The target is an ArsR family transcriptional regulator from Caenispirillum bisanense: MSMTGDPQTQVMADRLAALGHPTRITIVEHLAHCPEGLAVTALQEALGIPLSTLSHHLVKLVHCGIVSQHRNGRTLLCRVEAGVLADVSSRLSPAARPPDGEA

The starting binder is a nanobody, numbered sequentially along its chain: QVQLQESGGGLVQAGGSLRLSCAASRSISSMLYMNWYRQPPGMQRELVATITKKDNPYYADSVKGRFTISRDRARNTVYLQMNSLKPEDTGVYYCNALLRRRGSGTLVSYWGQGTQVTVSS

In silico complex, binder last:
């Protein structure tokens, strides 16, 4: 078994690498609290960074599957993919108890 | 800590107008975003409008030119003025606010319970 032997471990590694930047952590924080989406321009205003800089970071988050973008007409919405943040948490931070209440 | 309460929904004929209100139980001056979402019957919830801390509005294209989001800071209320309503605008409308908690600096989001808007043809 290699160090990255299964594809799901590689996906997790790519996602963690993408989160290894303060701006990208901040982007994901905002989007996680707006799960049905947030306009890129509203996000850009709150972050106070140039749109080209935001786009650069969004491309990295989209590439690894943390964020998706959806065009609703002319409005570009960003959102965190469902379950992605929970997957990261559950793999790296074992729950205090097993599911279903059985030990 | 913050409770959001929507009001102003109802039944209206196509071409009519409604004004939704989202009243906050505490000051909303520190909010980062205040959003209106809607869930049409049998469909997923979708973003309708956002107003930012600087009072800049953003709209879904399907409502642009017909809907206006605004804020009354003195009343801690965000409004959604909906003009030229279409049957496609039918759904449950929810307000949502995101703000940074003082002290810890963590992000906190709050949701209203929703208000029904029904547009008849």
């Amino acid at each position: 078994m290699s160090m990255t032997g299964d594809p799901q471990t590689q996906v997790m590694a790519d996602r963690l690498a993408a989160l290894g930047h303060p701006t990208r952590i901040t982007i994901v924080e905002h989007l996680a609290h707006c799960p049905e989406g947030l306009a890129v321009t509203a996000l850009q205003e709150a972050l106070g960074i140039p749109l080209s800089t935001l786009s650069h970071h969004l491309v990295k988050l989209v590439h690894c599957g943390i964020v998706s973008q959806h065009r609703n007409g002319r409005t570009l919405l960003c959102r965190v993919e469902a379950g992605v943040l929970a997957d990261v948490s559950s793999r790296l931070s074992p729950a205090a108890r097993p599911p279903d209440g059985e030990a | 800590q913050v409770q959001l309460q929507e009001s102003g929904g109802g039944l209206v004929q196509a071409g009519g107008s409604l004004r939704l209100s989202c009243a906050a139980s505490r000051s909303i001056s520190s909010m980062l975003y205040m959003n209106w979402y809607r869930q049409p019957p049998g469909m997923q919830r979708e973003l309708v409008a956002t107003i930012t801390k600087k009072d800049n509005p953003y709209y879904a294209d399907s409502v642009k030119g017909r809907f206006t989001i605004s804020r009354d800071r003195a009343r801690n209320t965000v409004y959604l003025q909906m003009n030229s309503l279409k049957p496609e605008d039918t759904g449950v409308y929810y307000c949502n606010a995101l703000l940074r908690r003082r002290g810890s600096g963590t992000l906190v989001s709050y949701w209203g319970q929703g208000t029904q808007v029904t547009v008849s043809s």

The site on the target includes the helical residues Glu29, His30, His33, Ala42, Glu45 and Ala46, a loop from Cys34 to Ala39, and the strand residues Asn72, Thr75 and Leu77. The nanobody meets it with its three binding loops, CDR1 to CDR3, and part of its framework. All structures and effects on binding described here are computed, not measured. Each round mutates the best binder so far, called the template.

## Round 1: Lys53Glu/Tyr58Phe

Both mutations lie in CDR2. Lys53 has no steady contact, while Tyr58 rests against target Thr41 and Ala42 and hydrogen-bonds to Glu45. With Lys53Glu/Tyr58Phe, the complex is predicted to be more stable, and the variant becomes the template.

Glu53 only grazes target Glu45. Phe58 gives up the hydrogen bond and adds packing against target Ala39. A nonpolar ring may suit this surface, although the two effects cannot be separated here.

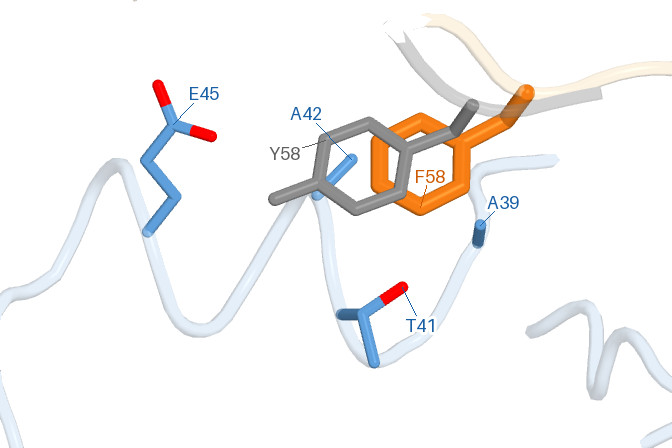
Tyr58Phe beside target Ala39, Thr41, Ala42 and Glu45, with the old side chain gray, the new one orange and target residues blue. The close-ups each come from a single predicted structure, whose polar contacts are dashed; the discussion ignores those that don't recur across predictions.

## Round 2: Tyr59His/Gly105Ser

Tyr59 in CDR2 brushes target Asn72 and Thr75, and Gly105 in CDR3 has no lasting contact. The variant is predicted to enhance affinity, so both mutations are carried forward.

The His59 backbone hydrogen-bonds to target Asn72, and Ser105 just reaches Glu29. Binder Phe58 trades target Thr41 and Ala42 for Thr75 and Leu77. This shift toward the strands may explain the gain better than either new side chain does.

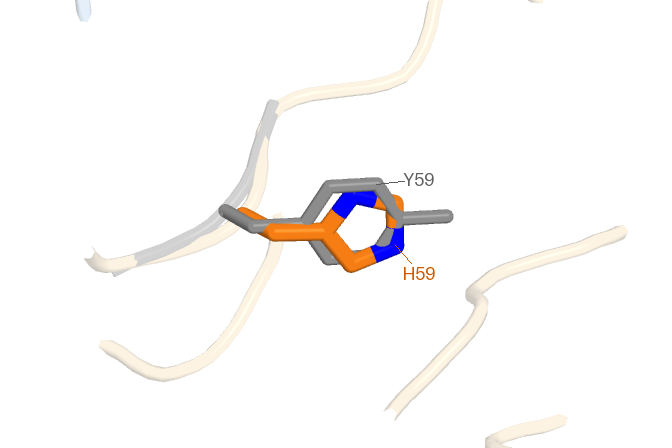
Tyr59His, with no target residue close enough to be drawn.

## Round 3: Ser109Asp

Ser109 in CDR3 packs against target His33 and hydrogen-bonds to it. The modelled grip of the Ser109Asp variant loosens, and the template stays.

Asp109 hardly reaches the histidine, and binder Trp111 loses contact with target Pro35. A carboxylate is costly to strip of water and probably fits less well here than a small, neutral hydroxyl.

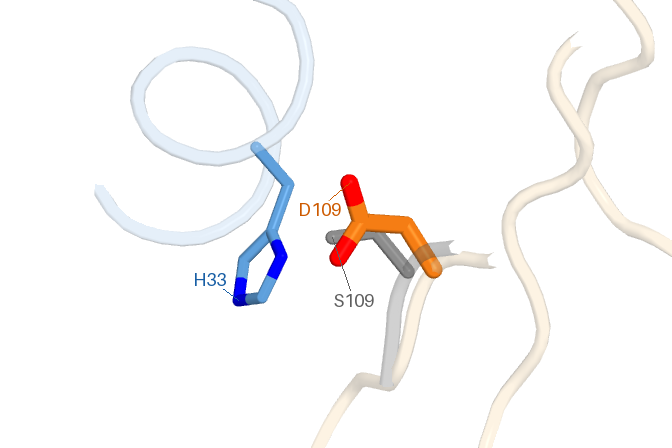
Ser109Asp beside target His33.

## Round 4: Asn35Phe/Arg100Gly

Asn35 in CDR1 lightly touches target Cys34 and Leu38, as Arg100 in CDR3 does Ala46. With these mutations, the complex is expected to be about as stable as before, and neither is kept.

Phe35 packs against Cys34 and Leu38. Gly100 has no steady contact, but binder Arg102 and Gly103 engage the target around Ala46. Meanwhile, binder Leu107, Ser109 and Trp111 each lose an interaction, so gains and losses may cancel.

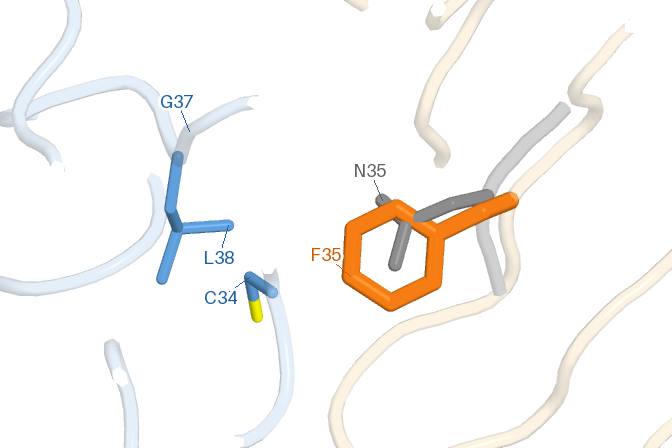
Asn35Phe beside target Cys34, Gly37 and Leu38.

## Round 5: Tyr33Leu/Ser109Gln

Tyr33 in CDR1 hydrogen-bonds to target His30 and nestles against it, Leu38, Ala42 and Ala46. Binder Ser109 bonds to target His33. The variant is predicted to lower affinity sharply and is discarded.

No reliable binding arrangement emerges, so new contacts cannot be assigned. Leucine lacks tyrosine's reach and hydroxyl, and glutamine may be too long for serine's place. Either could contribute.

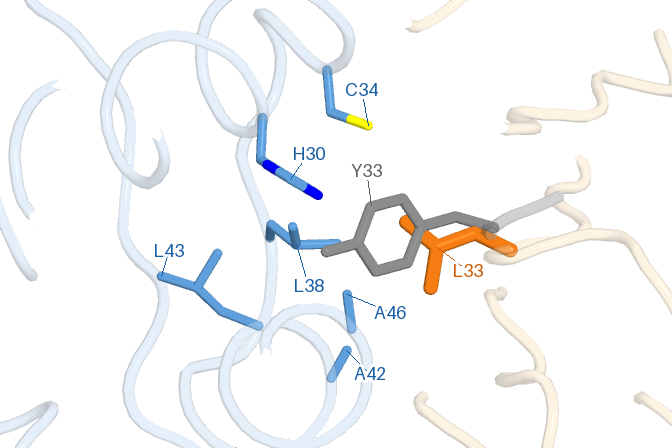
Tyr33Leu beside target His30, Leu38, Ala42 and Ala46.

## Round 6: Leu98Val

Leu98 in CDR3 lies against target His33. The predicted grip of the Leu98Val variant tightens, making it the new template.

Val98 retains that contact. Elsewhere, binder Tyr33 now packs against target Cys34, binder Arg45 against target Glu36, and the binder's Leu107 backbone hydrogen-bonds to target Glu29. The shorter side chain plausibly lets the surrounding surfaces settle closer.

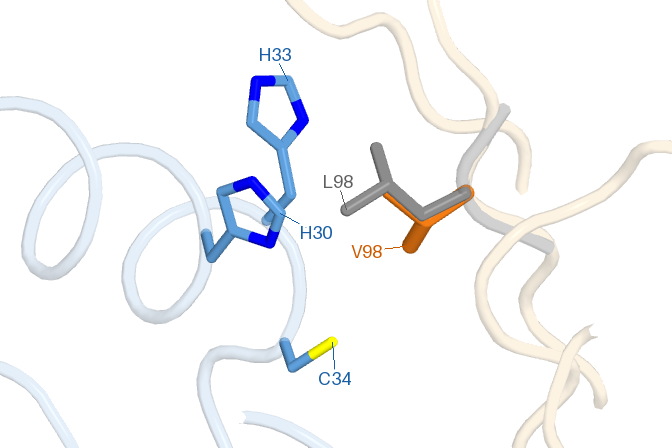
Leu98Val beside target His30, His33 and Cys34.

## Round 7: Thr52Arg/Asn56Ala

In CDR2, Thr52 and Asn56 both hydrogen-bond to target Glu45, and Thr52 also packs against it and Ala42. Given both mutations, the complex is predicted to be far less stable, so the template stands.

The variant has no dependable docked structure. Arginine could in principle pair with glutamate, but it may be too bulky for this spot, and alanine has no side-chain hydrogen bond to offer.

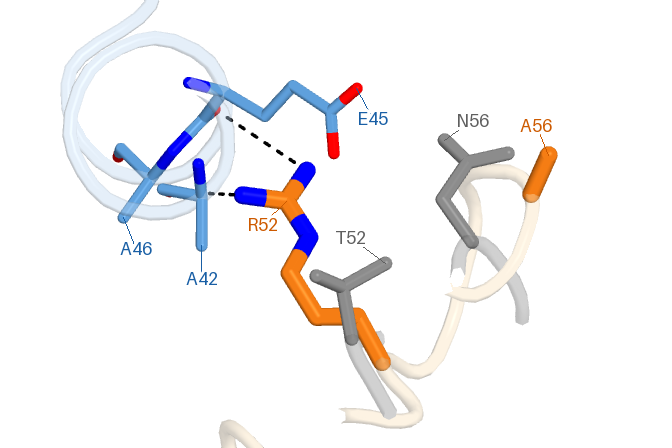
Thr52Arg/Asn56Ala beside target Ala42, Glu45 and Ala46.

## Round 8: Leu107Asn/Val108Gln

Leu107 in CDR3 covers target Glu29, His30 and His33, with its backbone bonded to Glu29. Its neighbour Val108 grazes His33. The variant is computed to lower affinity and is set aside.

Asn107 makes a backbone hydrogen bond to His33 but loses leucine's packing, while Gln108 remains peripheral. Binder Tyr33 also loses target Ala42. The missing nonpolar cover on the helix is a likely cause.

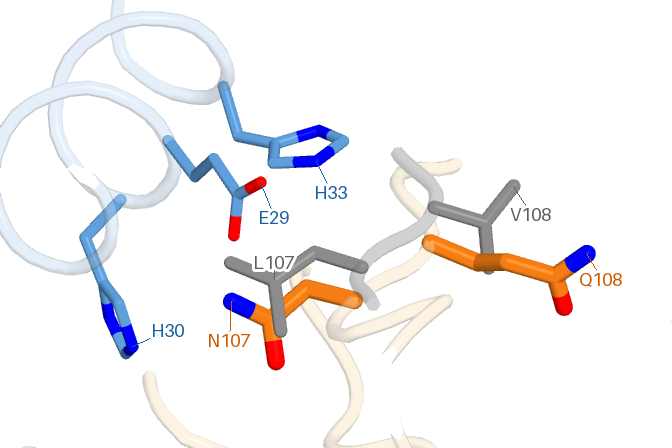
Leu107Asn/Val108Gln beside target Glu29, His30 and His33.

## Round 9: Leu32Thr/Tyr33Asp

In CDR1, Leu32 skims target His30 and Ala46, while Tyr33 bonds to His30 and fills the space among Cys34, Leu38, Ala42 and Ala46. The predicted grip loosens greatly, and the pair is dropped.

The variant cannot be placed on the target with confidence. A short, charged aspartate probably suits this largely nonpolar pocket poorly, though Thr32 may share responsibility.

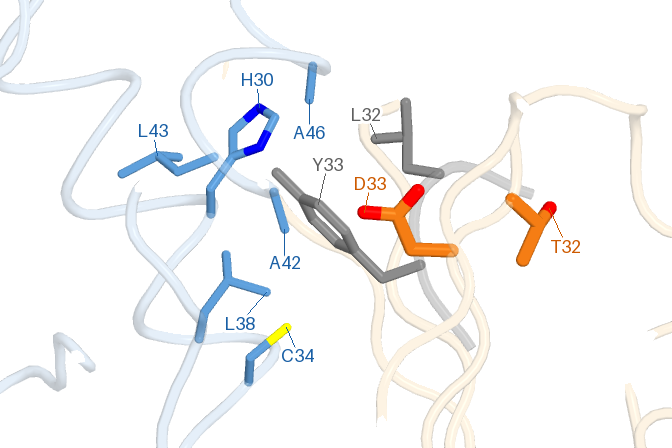
Leu32Thr/Tyr33Asp on the template's pose, beside target His30, Cys34, Leu38, Ala42 and Ala46.

## Round 10: Glu53Lys/Phe58Tyr

These mutations reverse round 1. Binder Glu53 grazes target Glu45, and Phe58 now sits against target Ala39, Asn72, Thr75 and Leu77. With the original residues restored, the complex is expected to be much less stable, and the template is retained.

Lys53 remains marginal. Tyr58 keeps the ring's contacts and adds a hydrogen bond to Asn72. However, binder Asp61 loses a bond to that same asparagine, and binder Leu47 and Tyr33 lose packing. The hydroxyl may disturb its neighbours, although an effect of Lys53 cannot be excluded.

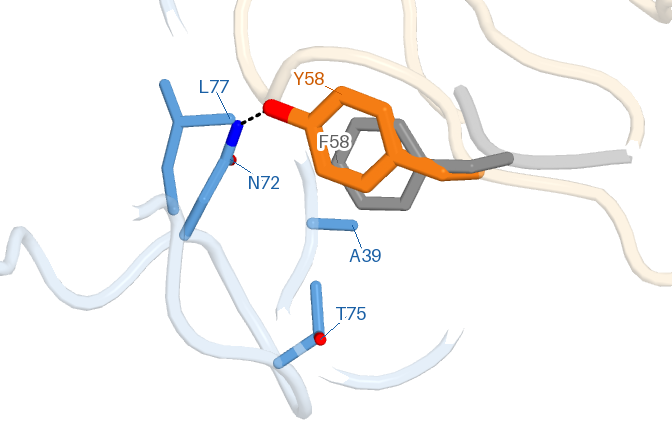
Phe58Tyr beside target Ala39, Asn72, Thr75 and Leu77.

## Round 11: Phe58Leu

This mutation alone replaces the CDR2 ring lying against target Ala39, Asn72, Thr75 and Leu77. The variant is predicted to roughly preserve affinity and does not replace the template.

Leu58 holds Ala39 and Leu77 but not the polar residues, and binder Asp61 loses a hydrogen bond to Asn72. Nonpolar packing therefore seems to matter more here than aromaticity.

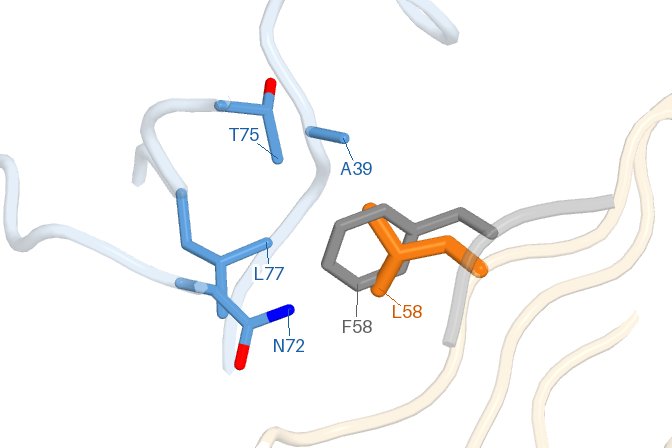
Phe58Leu beside target Ala39, Asn72, Thr75 and Leu77.

## Round 12: Val108Thr

Val108 in CDR3 makes only glancing contact with target His33. The modelled grip neither tightens nor loosens appreciably, and valine stays.

Thr108 touches His33 just as lightly. Exchanging a methyl group for a hydroxyl preserves the shape and probably matters little at the edge of the interface.

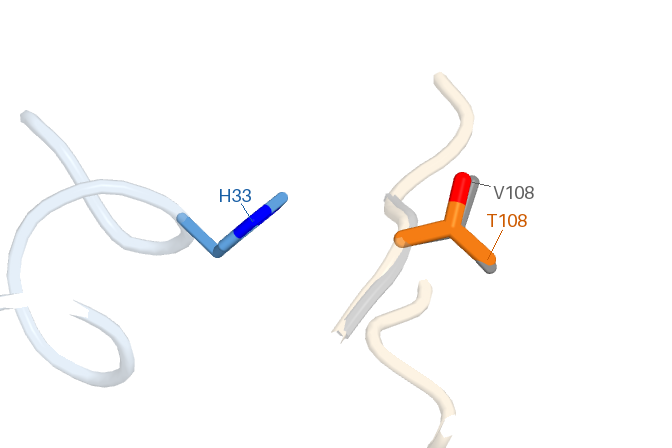
Val108Thr beside target His33.

## Round 13: Leu107Arg/Val108Tyr

Binder Leu107 spans target Glu29, His30 and His33, with Val108 at the margin of His33. With these mutations, the complex is predicted to be far less stable, and neither is adopted.

Arg107 forms a salt bridge with Glu29 and still contacts His30, but loses the His33 packing and the backbone bond. Tyr108 hardly engages, and binder Tyr33 loses target Ala42. The charge pair apparently cannot repay these losses, though the bulk of Tyr108 may also matter.

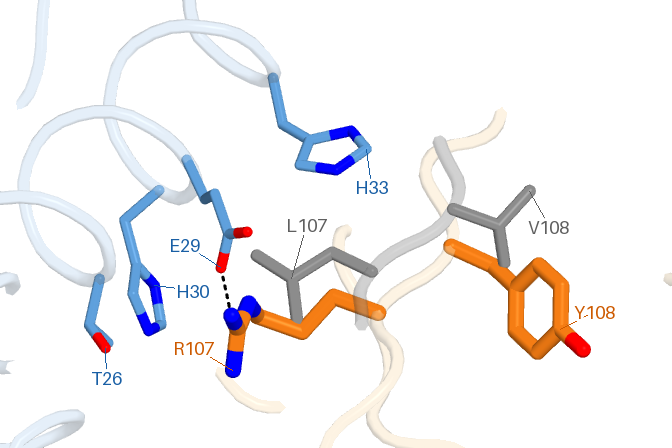
Leu107Arg/Val108Tyr beside target Thr26, Glu29, His30 and His33.

## Round 14: Tyr33Lys/Ser109Pro

Binder Tyr33 occupies the pocket beside target His30, and binder Ser109 hydrogen-bonds to target His33. The variant is computed to lower affinity severely and is not kept.

No trustworthy bound structure results. Lysine would bring charge into a mostly nonpolar pocket, while proline removes the hydroxyl and constrains the backbone. Their separate costs are unknown.

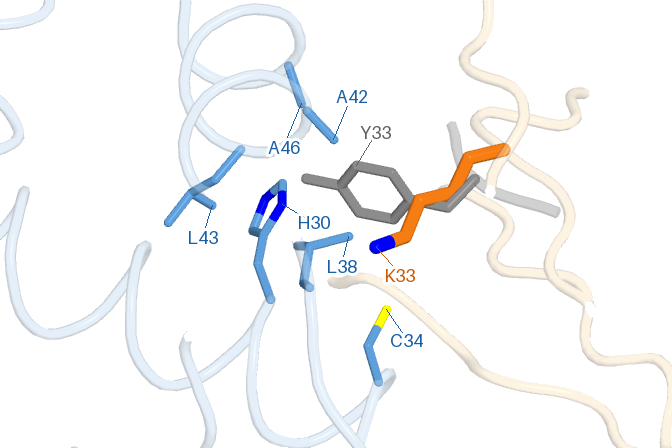
Tyr33Lys on the template's pose, beside target His30, Cys34, Leu38, Ala42 and Ala46.

## Round 15: Phe58Arg

Binder Phe58 covers target Ala39 and the strand residues Asn72, Thr75 and Leu77. The predicted grip of the Phe58Arg variant loosens, leaving the template unchanged.

Arg58 turns toward target Thr41 and Ala42, hydrogen-bonding to Thr41 and forming a salt bridge with Glu45. Binder Leu47 and Asp61 also lose contacts with the strands. The new polar interactions seem worth less than the packing they replace.

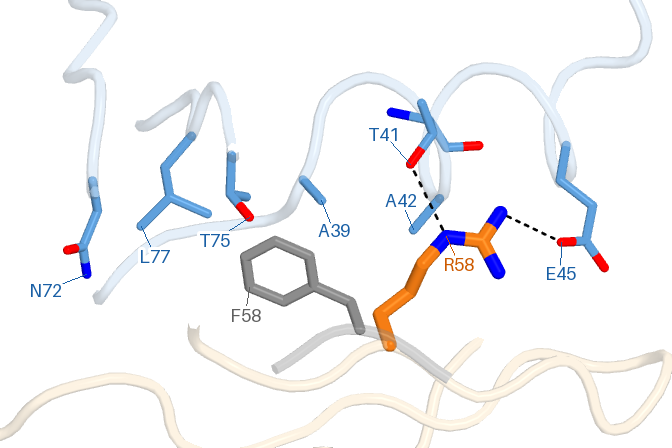
Phe58Arg among target Ala39, Thr41, Ala42, Glu45 and Leu77.

## Round 16: Leu107His

Here binder Leu107, which lies across target Glu29, His30 and His33, is changed on its own. With histidine, the complex is expected to be less stable, so leucine remains.

His107 hydrogen-bonds to Glu29 and, through its backbone, to His33, but packs only against His30. Binder Phe58 and Asp61 also lose interactions with target Asn72. Hydrogen bonds appear to be a poor substitute for leucine's fit.

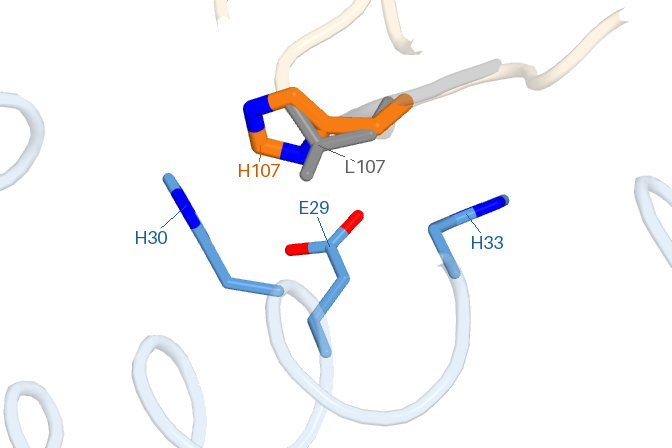
Leu107His beside target Glu29, His30 and His33.

## Round 17: Phe58Tyr/Leu107His

Binder Phe58 rests on the patch around target Leu77, and binder Leu107 on the helix bearing His30. The variant is predicted to lower affinity greatly and is not adopted.

His107 now packs against target Glu29, His30 and His33 and bonds to His30, so lost packing cannot wholly explain histidine's cost. Tyr58 misses target Asn72, and binder Leu47 and Asp61 lose strand contacts as in round 10. The drop is larger than with Leu107His alone, suggesting that the hydroxyl at position 58 carries its own penalty.

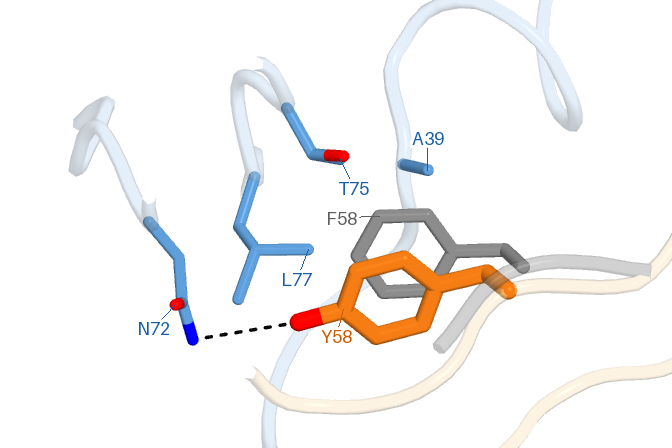
Phe58Tyr beside target Ala39, Asn72, Thr75 and Leu77.

## The final design

The best design is the template from round 6, carrying Lys53Glu/Tyr58Phe/Tyr59His/Leu98Val/Gly105Ser. It has a confidently modelled interface and is predicted to bind far better than the starting nanobody.

Its sequence is: QVQLQESGGGLVQAGGSLRLSCAASRSISSMLYMNWYRQPPGMQRELVATITEKDNPFHADSVKGRFTISRDRARNTVYLQMNSLKPEDTGVYYCNAVLRRRGSSTLVSYWGQGTQVTVSS

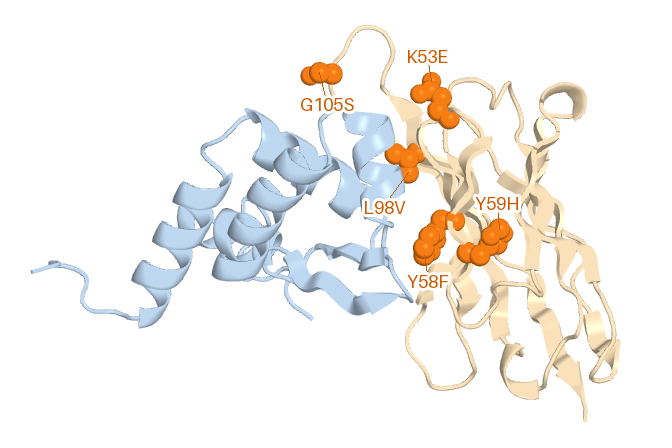
The final complex, with the target pale blue, the binder pale orange and the side chains that differ from the start as orange spheres.

## What this target wants

The predictions favor a binder that keeps Tyr33 in the pocket formed by target His30, Cys34, Leu38, Ala42 and Ala46. Every variant lacking it loses a reliable pose, though each carries another mutation too. Binder position 58 suits a nonpolar residue, phenylalanine or leucine, against target Ala39 and Leu77. Along the target's Glu29 to His33 helix, the favored binder residues are leucine at 107, the compact valine at 98 and the small, neutral serine at 109.

Around this core, the models support retaining binder Thr52 and Asn56 as hydrogen-bond partners for target Glu45, and Asp61 for target Asn72. Binder position 108 is peripheral and accepts valine or threonine.

The predictions disfavor tyrosine or arginine at binder position 58, polar or charged replacements at 107, and aspartate at 109. Above all, they argue against trading close nonpolar packing for an added hydrogen bond or salt bridge.